Student: The starting design is a nanobody against a PB1 domain-containing protein from Noctuidae.

Target sequence: MPTQLVNQDNHQNDVRVKTVYNGDVMITYINHNINFEEFTQEMVAICRFMPDQVFTMKWVDEEGDPCTISTQLELDEALRLYEINRDSELTVHGVGTAAPQDGAANFHPN

Starting design: DVQLVESGGGLVQPGGSLRLSCAASESSLSSFAKAWYRQGPGEQRELVAVILYAGSTLYADSVKGRFTISRDNAKNMVYLLMSNLRPEDTAVYYCNRVEGEPWGQGTQVTVSS

Folding the sequences together gives this model.
């Protein structure tokens, strides 16, 4: 099917992620095969976590329950359920400790 | 993306422009967010710009509107276009994945009249 595969949409195989942190919401896309380290780097940038800040990430399942993403296995499960349920997006909440996190790493979405 | 090499720095007058380049040695398998950092004389290294996997960008307040981060996936390159440069932009600039190690040699940018 090469003639049907056009790079007009760089997101056709990607997962749409809605990241929520400190009242801010950002929509981004990740590769479905993303590993946990890569996923964490995306979330650190989006949520503006400081290098030494302790944080957790949680996604919200179909029933509204928060589920932790702290390992590759948990990330894989979140992505598997996203695909099986044909969700339009994966909602992820960044949960950090109450540190002065806006000082050194303060930056904004374009 | 295991090793990132910075280039393109130099001496420029205030108001001038430079484009920094960051070459990844290998690996189109990594989808890490990429970032530019800078460290001025006697200062701590600070985050300047980030480009995320799907192309969204984030900027420090001090450079927003003047600097543009971009990426060419076909060449495994990340760029920082710096415009309207000011003396306070003088620093060694580093490219890395977000919160990555180790750091490269960096590329010196000096803005002086």

How does the nanobody sit?

Tutor: Every structure and binding effect here is computed, not measured. Numbering runs sequentially along each chain, without an antibody scheme. The nanobody covers a target helix spanning E37 to I46 and a neighbouring strand carrying M26, T28 and Y29.

In CDR1, S31 and F32 meet the helix's acidic end. In CDR2, L52 rests on target E42 and I46, Y53 reaches toward target D14 and Y29, and L58 touches target M26, A45 and F107. In CDR3, R97 forms a salt bridge with target E37, while V98 lies against target Q41.

Student: What does the first trial do, with binder mutations S31→R + Y53→A + L58→I?

Tutor: Predicted affinity is much higher, and this becomes the working design. Where serine hydrogen-bonds to target E38, the longer, positive R31 forms a salt bridge and also reaches the backbone of target N33. A53 gives up the tyrosine's side-chain contacts but keeps its backbone hydrogen bond to target E42. I58 exchanges target F107 for I46 as the pose shifts, and binder L52 gains target T28. Charge pairing and hydrophobic fit may both help, but their shares cannot be separated.

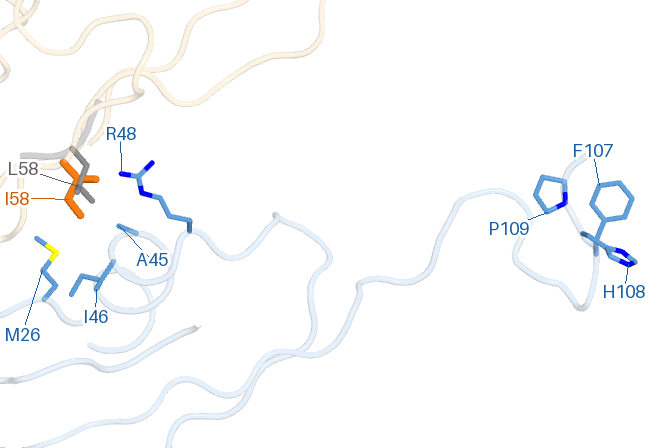
L58→I beside target M26, A45, I46 and F107, with the old side chain gray, the new one orange and target residues blue. These views use one predicted model apiece and draw its polar contacts as dashes; the description keeps to bonds found in a majority of the models.

Student: What about S28→T + S56→E + E99→D, one in each CDR?

Tutor: Predicted affinity is much lower. Binder position 28 has no lasting contact either way, and E56, like the serine, only grazes the strand. D99 loses the glutamate's packing against target V44 and sits near target E37, where like charges may repel. The nanobody shifts, and its L52, I58 and V98 each lose some packing.

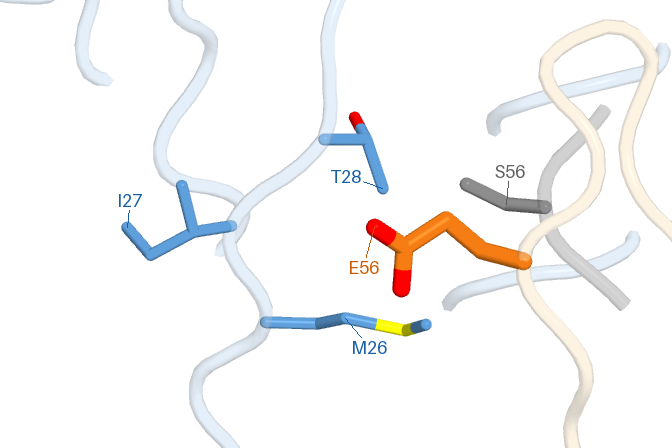
S56→E beside target M26, I27 and T28.

Student: And V50→T + Y59→L in CDR2, together with R97→L?

Tutor: That set also has much lower predicted affinity. Leucine cannot replace the arginine's salt bridge to target E37, and the more polar T50 only brushes target A45, where valine packs. Position 59 stays marginal beside target R48. The pose moves too, costing V98 its packing against target Q41.

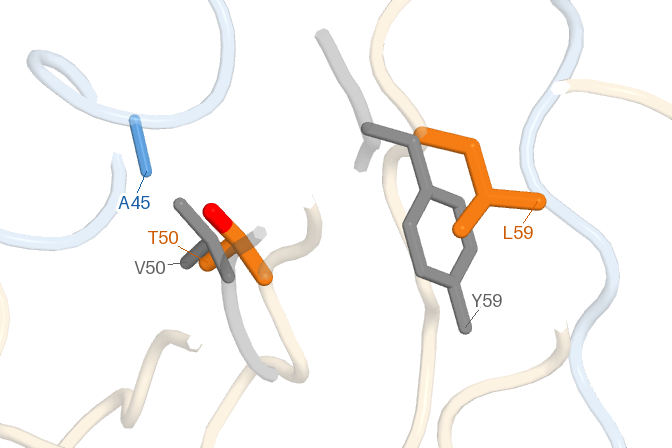
V50→T + Y59→L, shown with target A45.

Student: How does K34→R + S56→E + E99→D + G100→S fare?

Tutor: It gives higher predicted affinity, and all four mutations enter the working design. E56 now lies against target T28 and hydrogen-bonds to the backbone of target Y29. R34 in CDR1 makes no stable contact, D99 loosens from target V44, and S100 in CDR3 skims target Q41. Two of these mutations also appear in the second trial, so their effect seems to depend on their company.

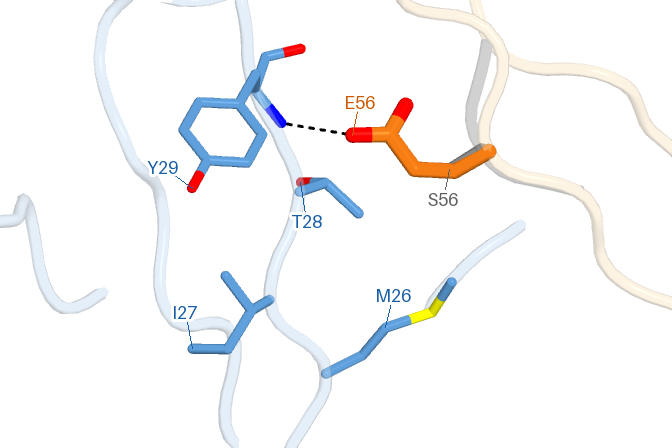
S56→E beside target M26, I27, T28 and Y29.

Student: What happens with L52→A + Y59→A + D99→T?

Tutor: Predicted affinity falls much lower, and no reliable pose emerges, so I can only describe what is at stake. In the working design, L52 spans target T28, E42 and I46, linking strand and helix, and alanine is probably too short for that. Y59 has a backbone hydrogen bond to target R48, while D99 is peripheral.

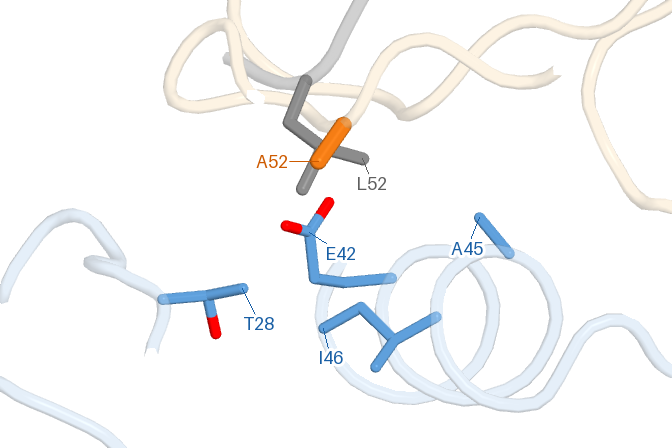
L52→A among target T28, E42, A45 and I46.

Student: And V50→M + E56→Y?

Tutor: Much lower predicted affinity again, with the nanobody's placement uncertain. V50 otherwise sits against target A45, and E56 along target T28 and Y29. Both replacements are bulkier, so crowding is plausible at either site.

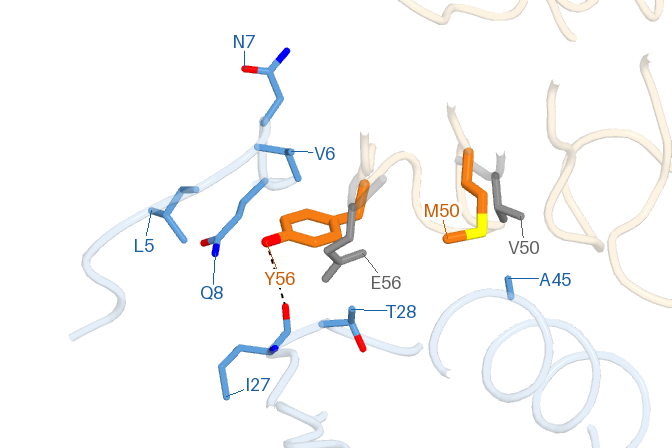
V50→M + E56→Y, with target residues including I27, T28 and A45.

Student: What comes of R31→S + E56→W?

Tutor: The pair is far lower in predicted affinity. Serine removes the charge that pairs with target E38, and tryptophan puts a large ring where glutamate bonds to the strand's backbone. Either could hurt, though there is no dependable pose to show how.

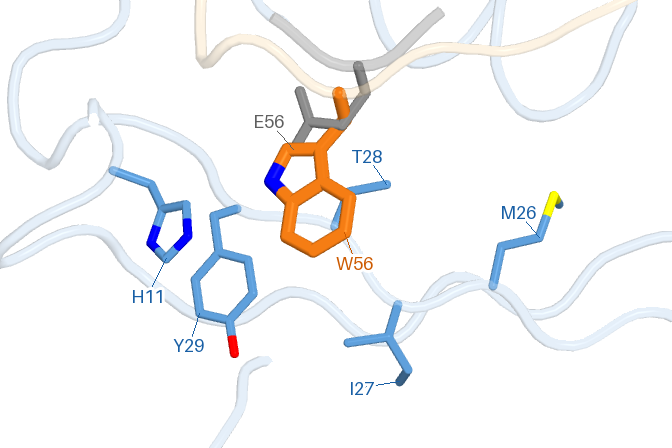
E56→W with target H11, M26, I27, T28 and Y29.

Student: How about F32→L + L52→F + E56→L + S100→L?

Tutor: Predicted affinity is much lower, and the docking is unresolved. The binder gives up the ring lying across target E37 and E38, enlarges the leucine between strand and helix, and loses polar groups near target Y29 and Q41. Hydrophobic side chains apparently need the proper shape and place to be useful.

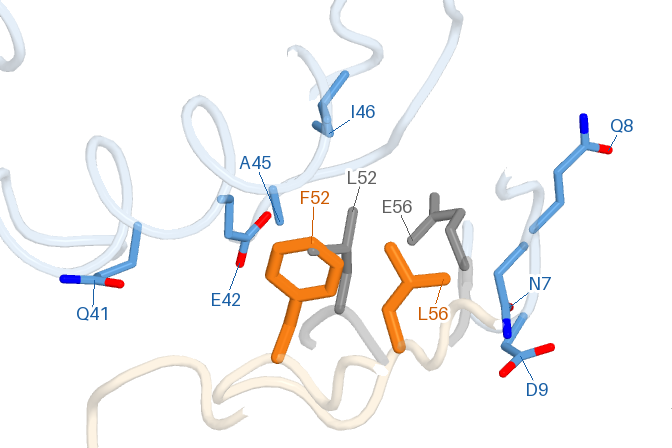
L52→F + E56→L, with target residues including Q41, E42, A45 and I46.

Student: What does F32→M + A53→V + V98→L + D99→Y give?

Tutor: Much lower predicted affinity, despite some added packing. V53 gains contact with target E42, Y99 settles against target V44 and P51, and L98 keeps the valine's contacts with target Q41, V44 and A45. However, M32 and R31 both lose packing against target E38, and E56 loses its bond to target Y29. Those losses may outweigh the gains.

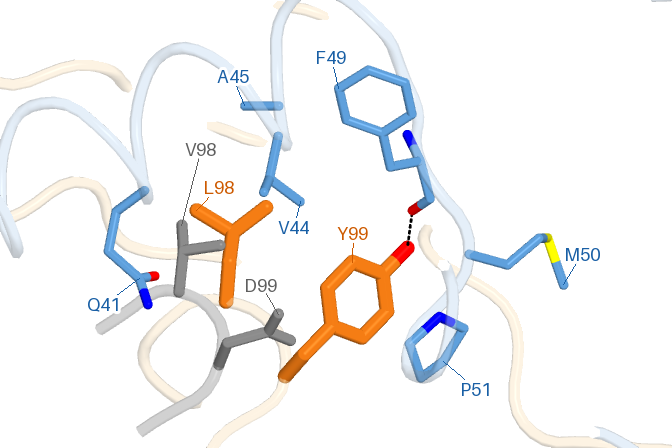
V98→L + D99→Y near target Q41, V44, A45 and P51.

Student: And R31→K + E56→F + V98→R?

Tutor: Affinity is predicted to be much lower, with no trustworthy pose. Lysine keeps the charge facing target E38 but has less hydrogen-bonding reach, and phenylalanine's side chain cannot bond to the backbone of target Y29. R98 brings a long, charged group where valine fits against target V44 and A45, possibly a poor match.

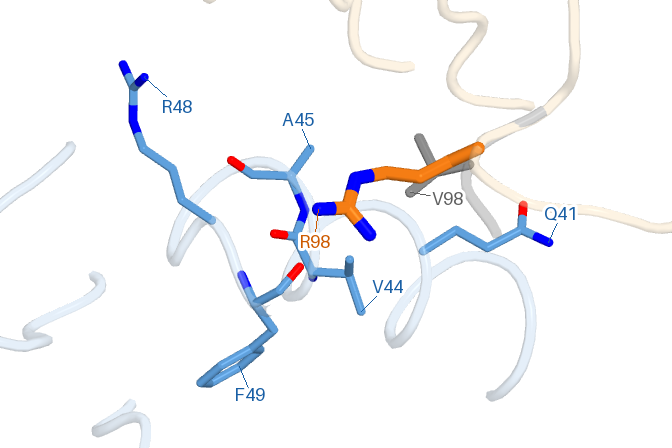
V98→R overlaid on the working design's pose, near target Q41, V44, A45 and R48.

Student: What about R31→S + L52→M + E56→K?

Tutor: This too ends with much lower predicted affinity. It removes the charge partner of target E38, swaps the branched leucine over target I46 for a flexible chain, and reverses the charge beside target T28. The new contacts are too uncertain to single out a cause.

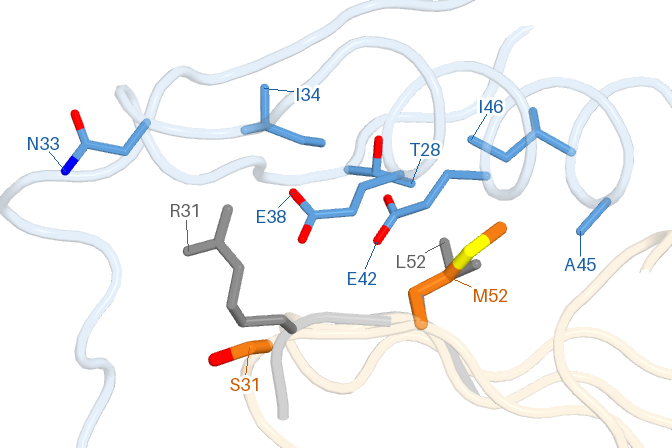
R31→S + L52→M overlaid on the working design's pose, near target T28, N33, E38, E42 and I46.

Student: How does R31→Y + L52→F + A54→V turn out?

Tutor: Its predicted affinity is far lower, and it finds no convincing position. Tyrosine cannot form the salt bridge to target E38. In CDR2, both L52 and A54, which rests on target Y29, grow larger and may hold the loop off the surface.

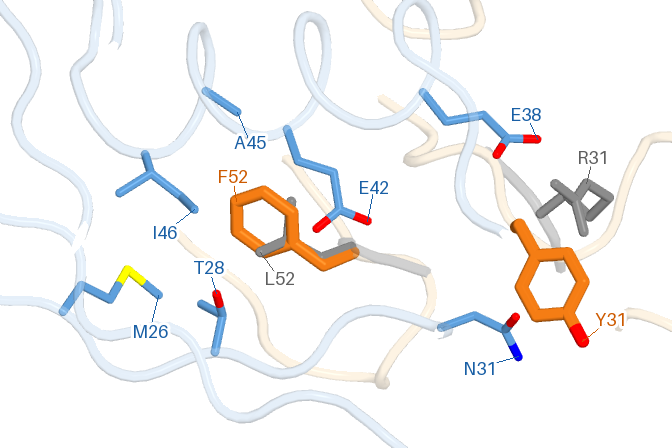
R31→Y + L52→F overlaid on the working design's pose, near target T28, E38, E42 and I46.

Student: And I58→L + Y59→F?

Tutor: Predicted affinity is about the same, so the working design stays. Leucine covers target M26, A45 and I46 just as isoleucine does, suggesting that this hydrophobic patch accepts either. Position 59 loses its backbone bond to target R48, while the shifted pose brings F32 against target Q41 and D99 against target P51.

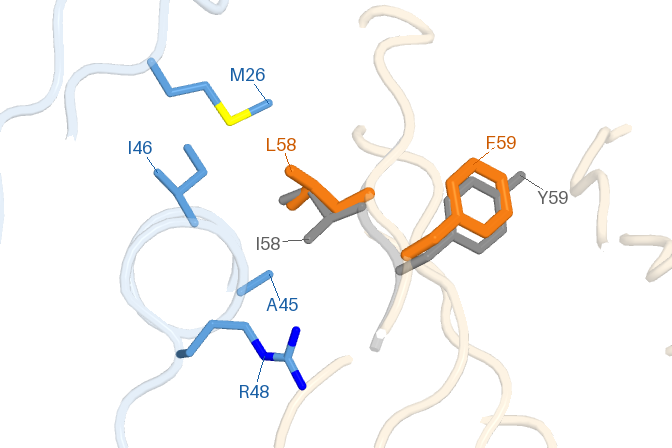
I58→L + Y59→F beside target M26, A45, I46 and R48.

Student: What is the result of F32→H + L52→E + A53→D + D99→Y?

Tutor: A much lower predicted affinity, without a settled pose. Binder positions 52 and 53 both contact target E42 in the working design, so making them acidic probably causes repulsion. The more polar ring at 32 and the bulkier residue at 99 could also contribute.

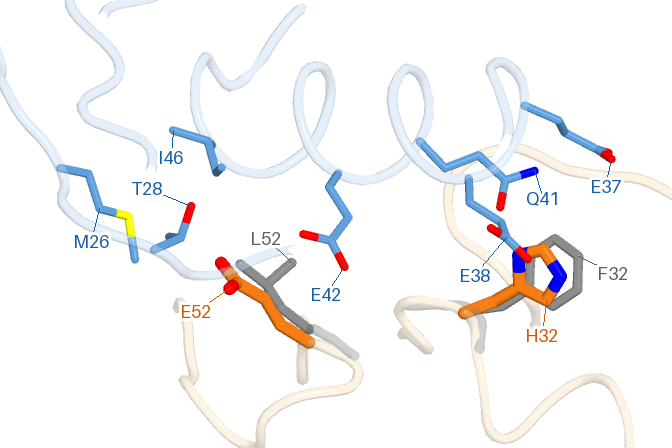
F32→H + L52→E overlaid on the working design's pose, near target T28, E37, E38, E42 and I46.

Student: What about R31→H + E56→T?

Tutor: Predicted affinity is higher, and both mutations join the working design. H31 only grazes target E38, giving up the salt bridge and the bond to target N33. The compact T56 still rests on target T28 but loses the bond to target Y29, while F32 gains packing against target Q41. With those polar bonds gone, the contacts do not readily explain the improvement.

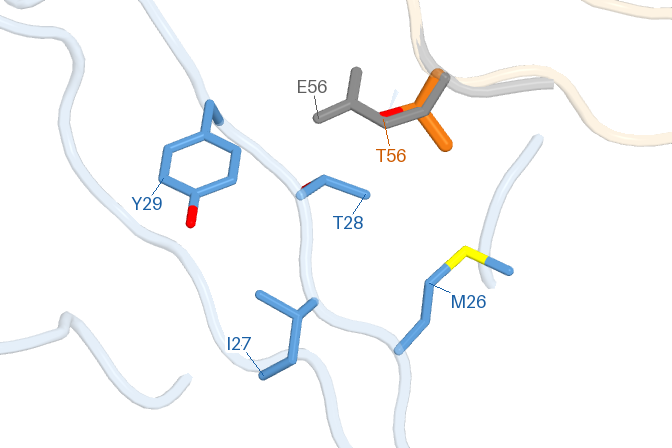
E56→T beside target M26, I27, T28 and Y29.

Student: And L29→F + H31→R, both in CDR1?

Tutor: They leave predicted affinity essentially unchanged and are not kept. R31 recovers its bonds to target E38 and N33, and V98 regains a backbone bond to target Q41. Binder position 29 has no lasting contact either way. Unless F29 masks a benefit, the salt bridge seems to offer little over histidine here.

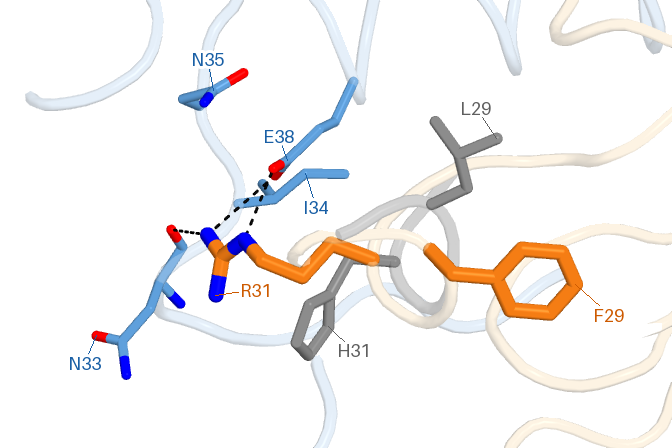
L29→F + H31→R, shown with target N33, I34, N35 and E38.

Student: How does A33→V + L52→Y do?

Tutor: Predicted affinity comes out much lower, with no reliable placement. A33 in CDR1 lies just within reach of target E42, which L52 also contacts. Enlarging both may overfill the space against the helix.

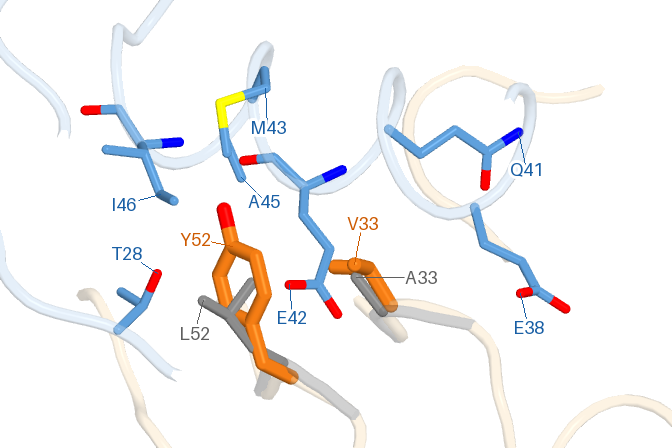
A33→V + L52→Y overlaid on the working design's pose, near target T28, E42, A45 and I46.

Student: What happens with F32→Y + T56→D + D99→N?

Tutor: Predicted affinity is much lower, even though hydrogen bonds appear. Y32 bonds to target E37 but loses the packing against target Q41. D56 keeps target T28 and adds a bond to the backbone of target Y29, while N99 stays on target P51. Polar groups must shed water to bond at an interface, and that cost may go unrepaid, but the contacts alone do not explain so large a drop.

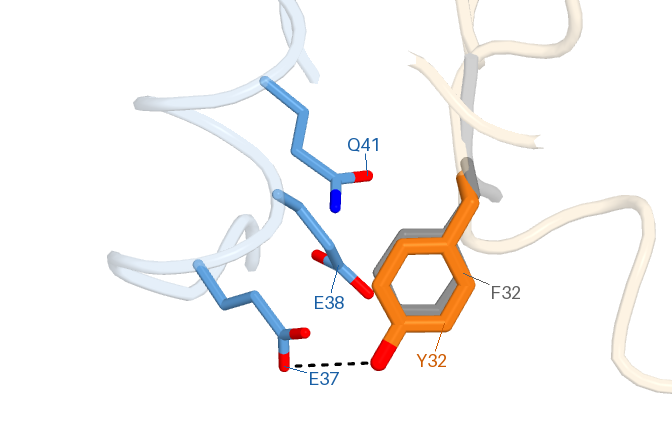
F32→Y beside target E37, E38 and Q41.

Student: And A33→K + A53→V + I58→Y + V98→S?

Tutor: The set has much lower predicted affinity and no dependable pose. Both alanines near target E42 grow, a large ring replaces the isoleucine on target M26, A45 and I46, and serine offers less surface to target Q41 and V44. Crowding and lost packing are both plausible.

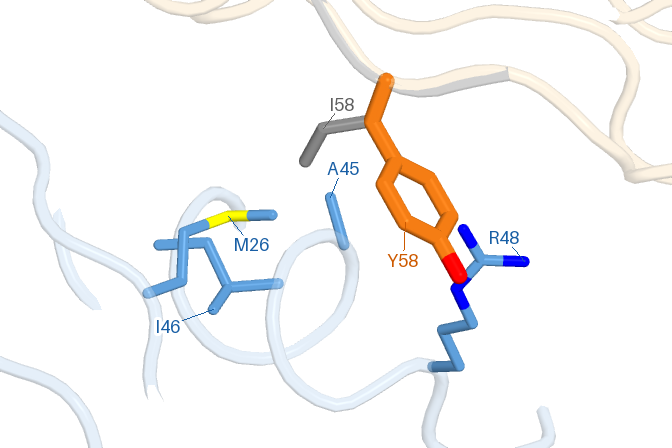
I58→Y overlaid on the working design's pose, beside target M26, A45, I46 and R48.

Student: Which design is best overall?

Tutor: The working design reached through R31→H + E56→T. Relative to the start, it carries S31→H + K34→R + Y53→A + S56→T + L58→I + E99→D + G100→S. Its predicted affinity is much higher, and its modelled interface is confident.

Final design: DVQLVESGGGLVQPGGSLRLSCAASESSLSHFARAWYRQGPGEQRELVAVILAAGTTIYADSVKGRFTISRDNAKNMVYLLMSNLRPEDTAVYYCNRVDSEPWGQGTQVTVSS

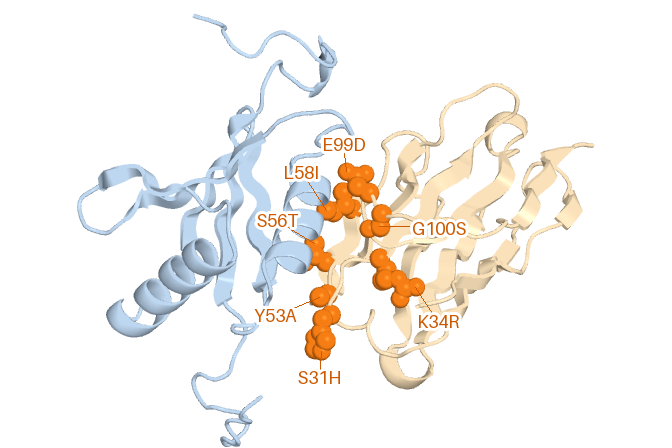
The whole final complex, with the target pale blue, the binder pale orange and side chains that differ from the start as orange spheres.

Student: So what does this target want from a binder?

Tutor: The predictions favor closely fitted, moderately sized hydrophobic side chains over the helix and strand. Binder L52 spans target T28, E42 and I46, and isoleucine or leucine at 58 covers target M26, A45 and I46. V50 meets target A45, V98 meets target Q41 and V44, and F32 lies across target E37, E38 and Q41.

Around that core, they favor small residues at binder 53 and 54, threonine at 56 against the strand, and R97 paired with target E37. Histidine or arginine serves at 31. At the edge, D99 rests on target P51 and S100 hydrogen-bonds to target Q41.

Because the mutations come in groups, the cautions are inferences. The predictions argue against replacing L52 or F32, putting bulky hydrophobic residues or lysine at 56, and placing acids opposite target E42. They also give no reason to trade a close fit for extra hydrogen bonds.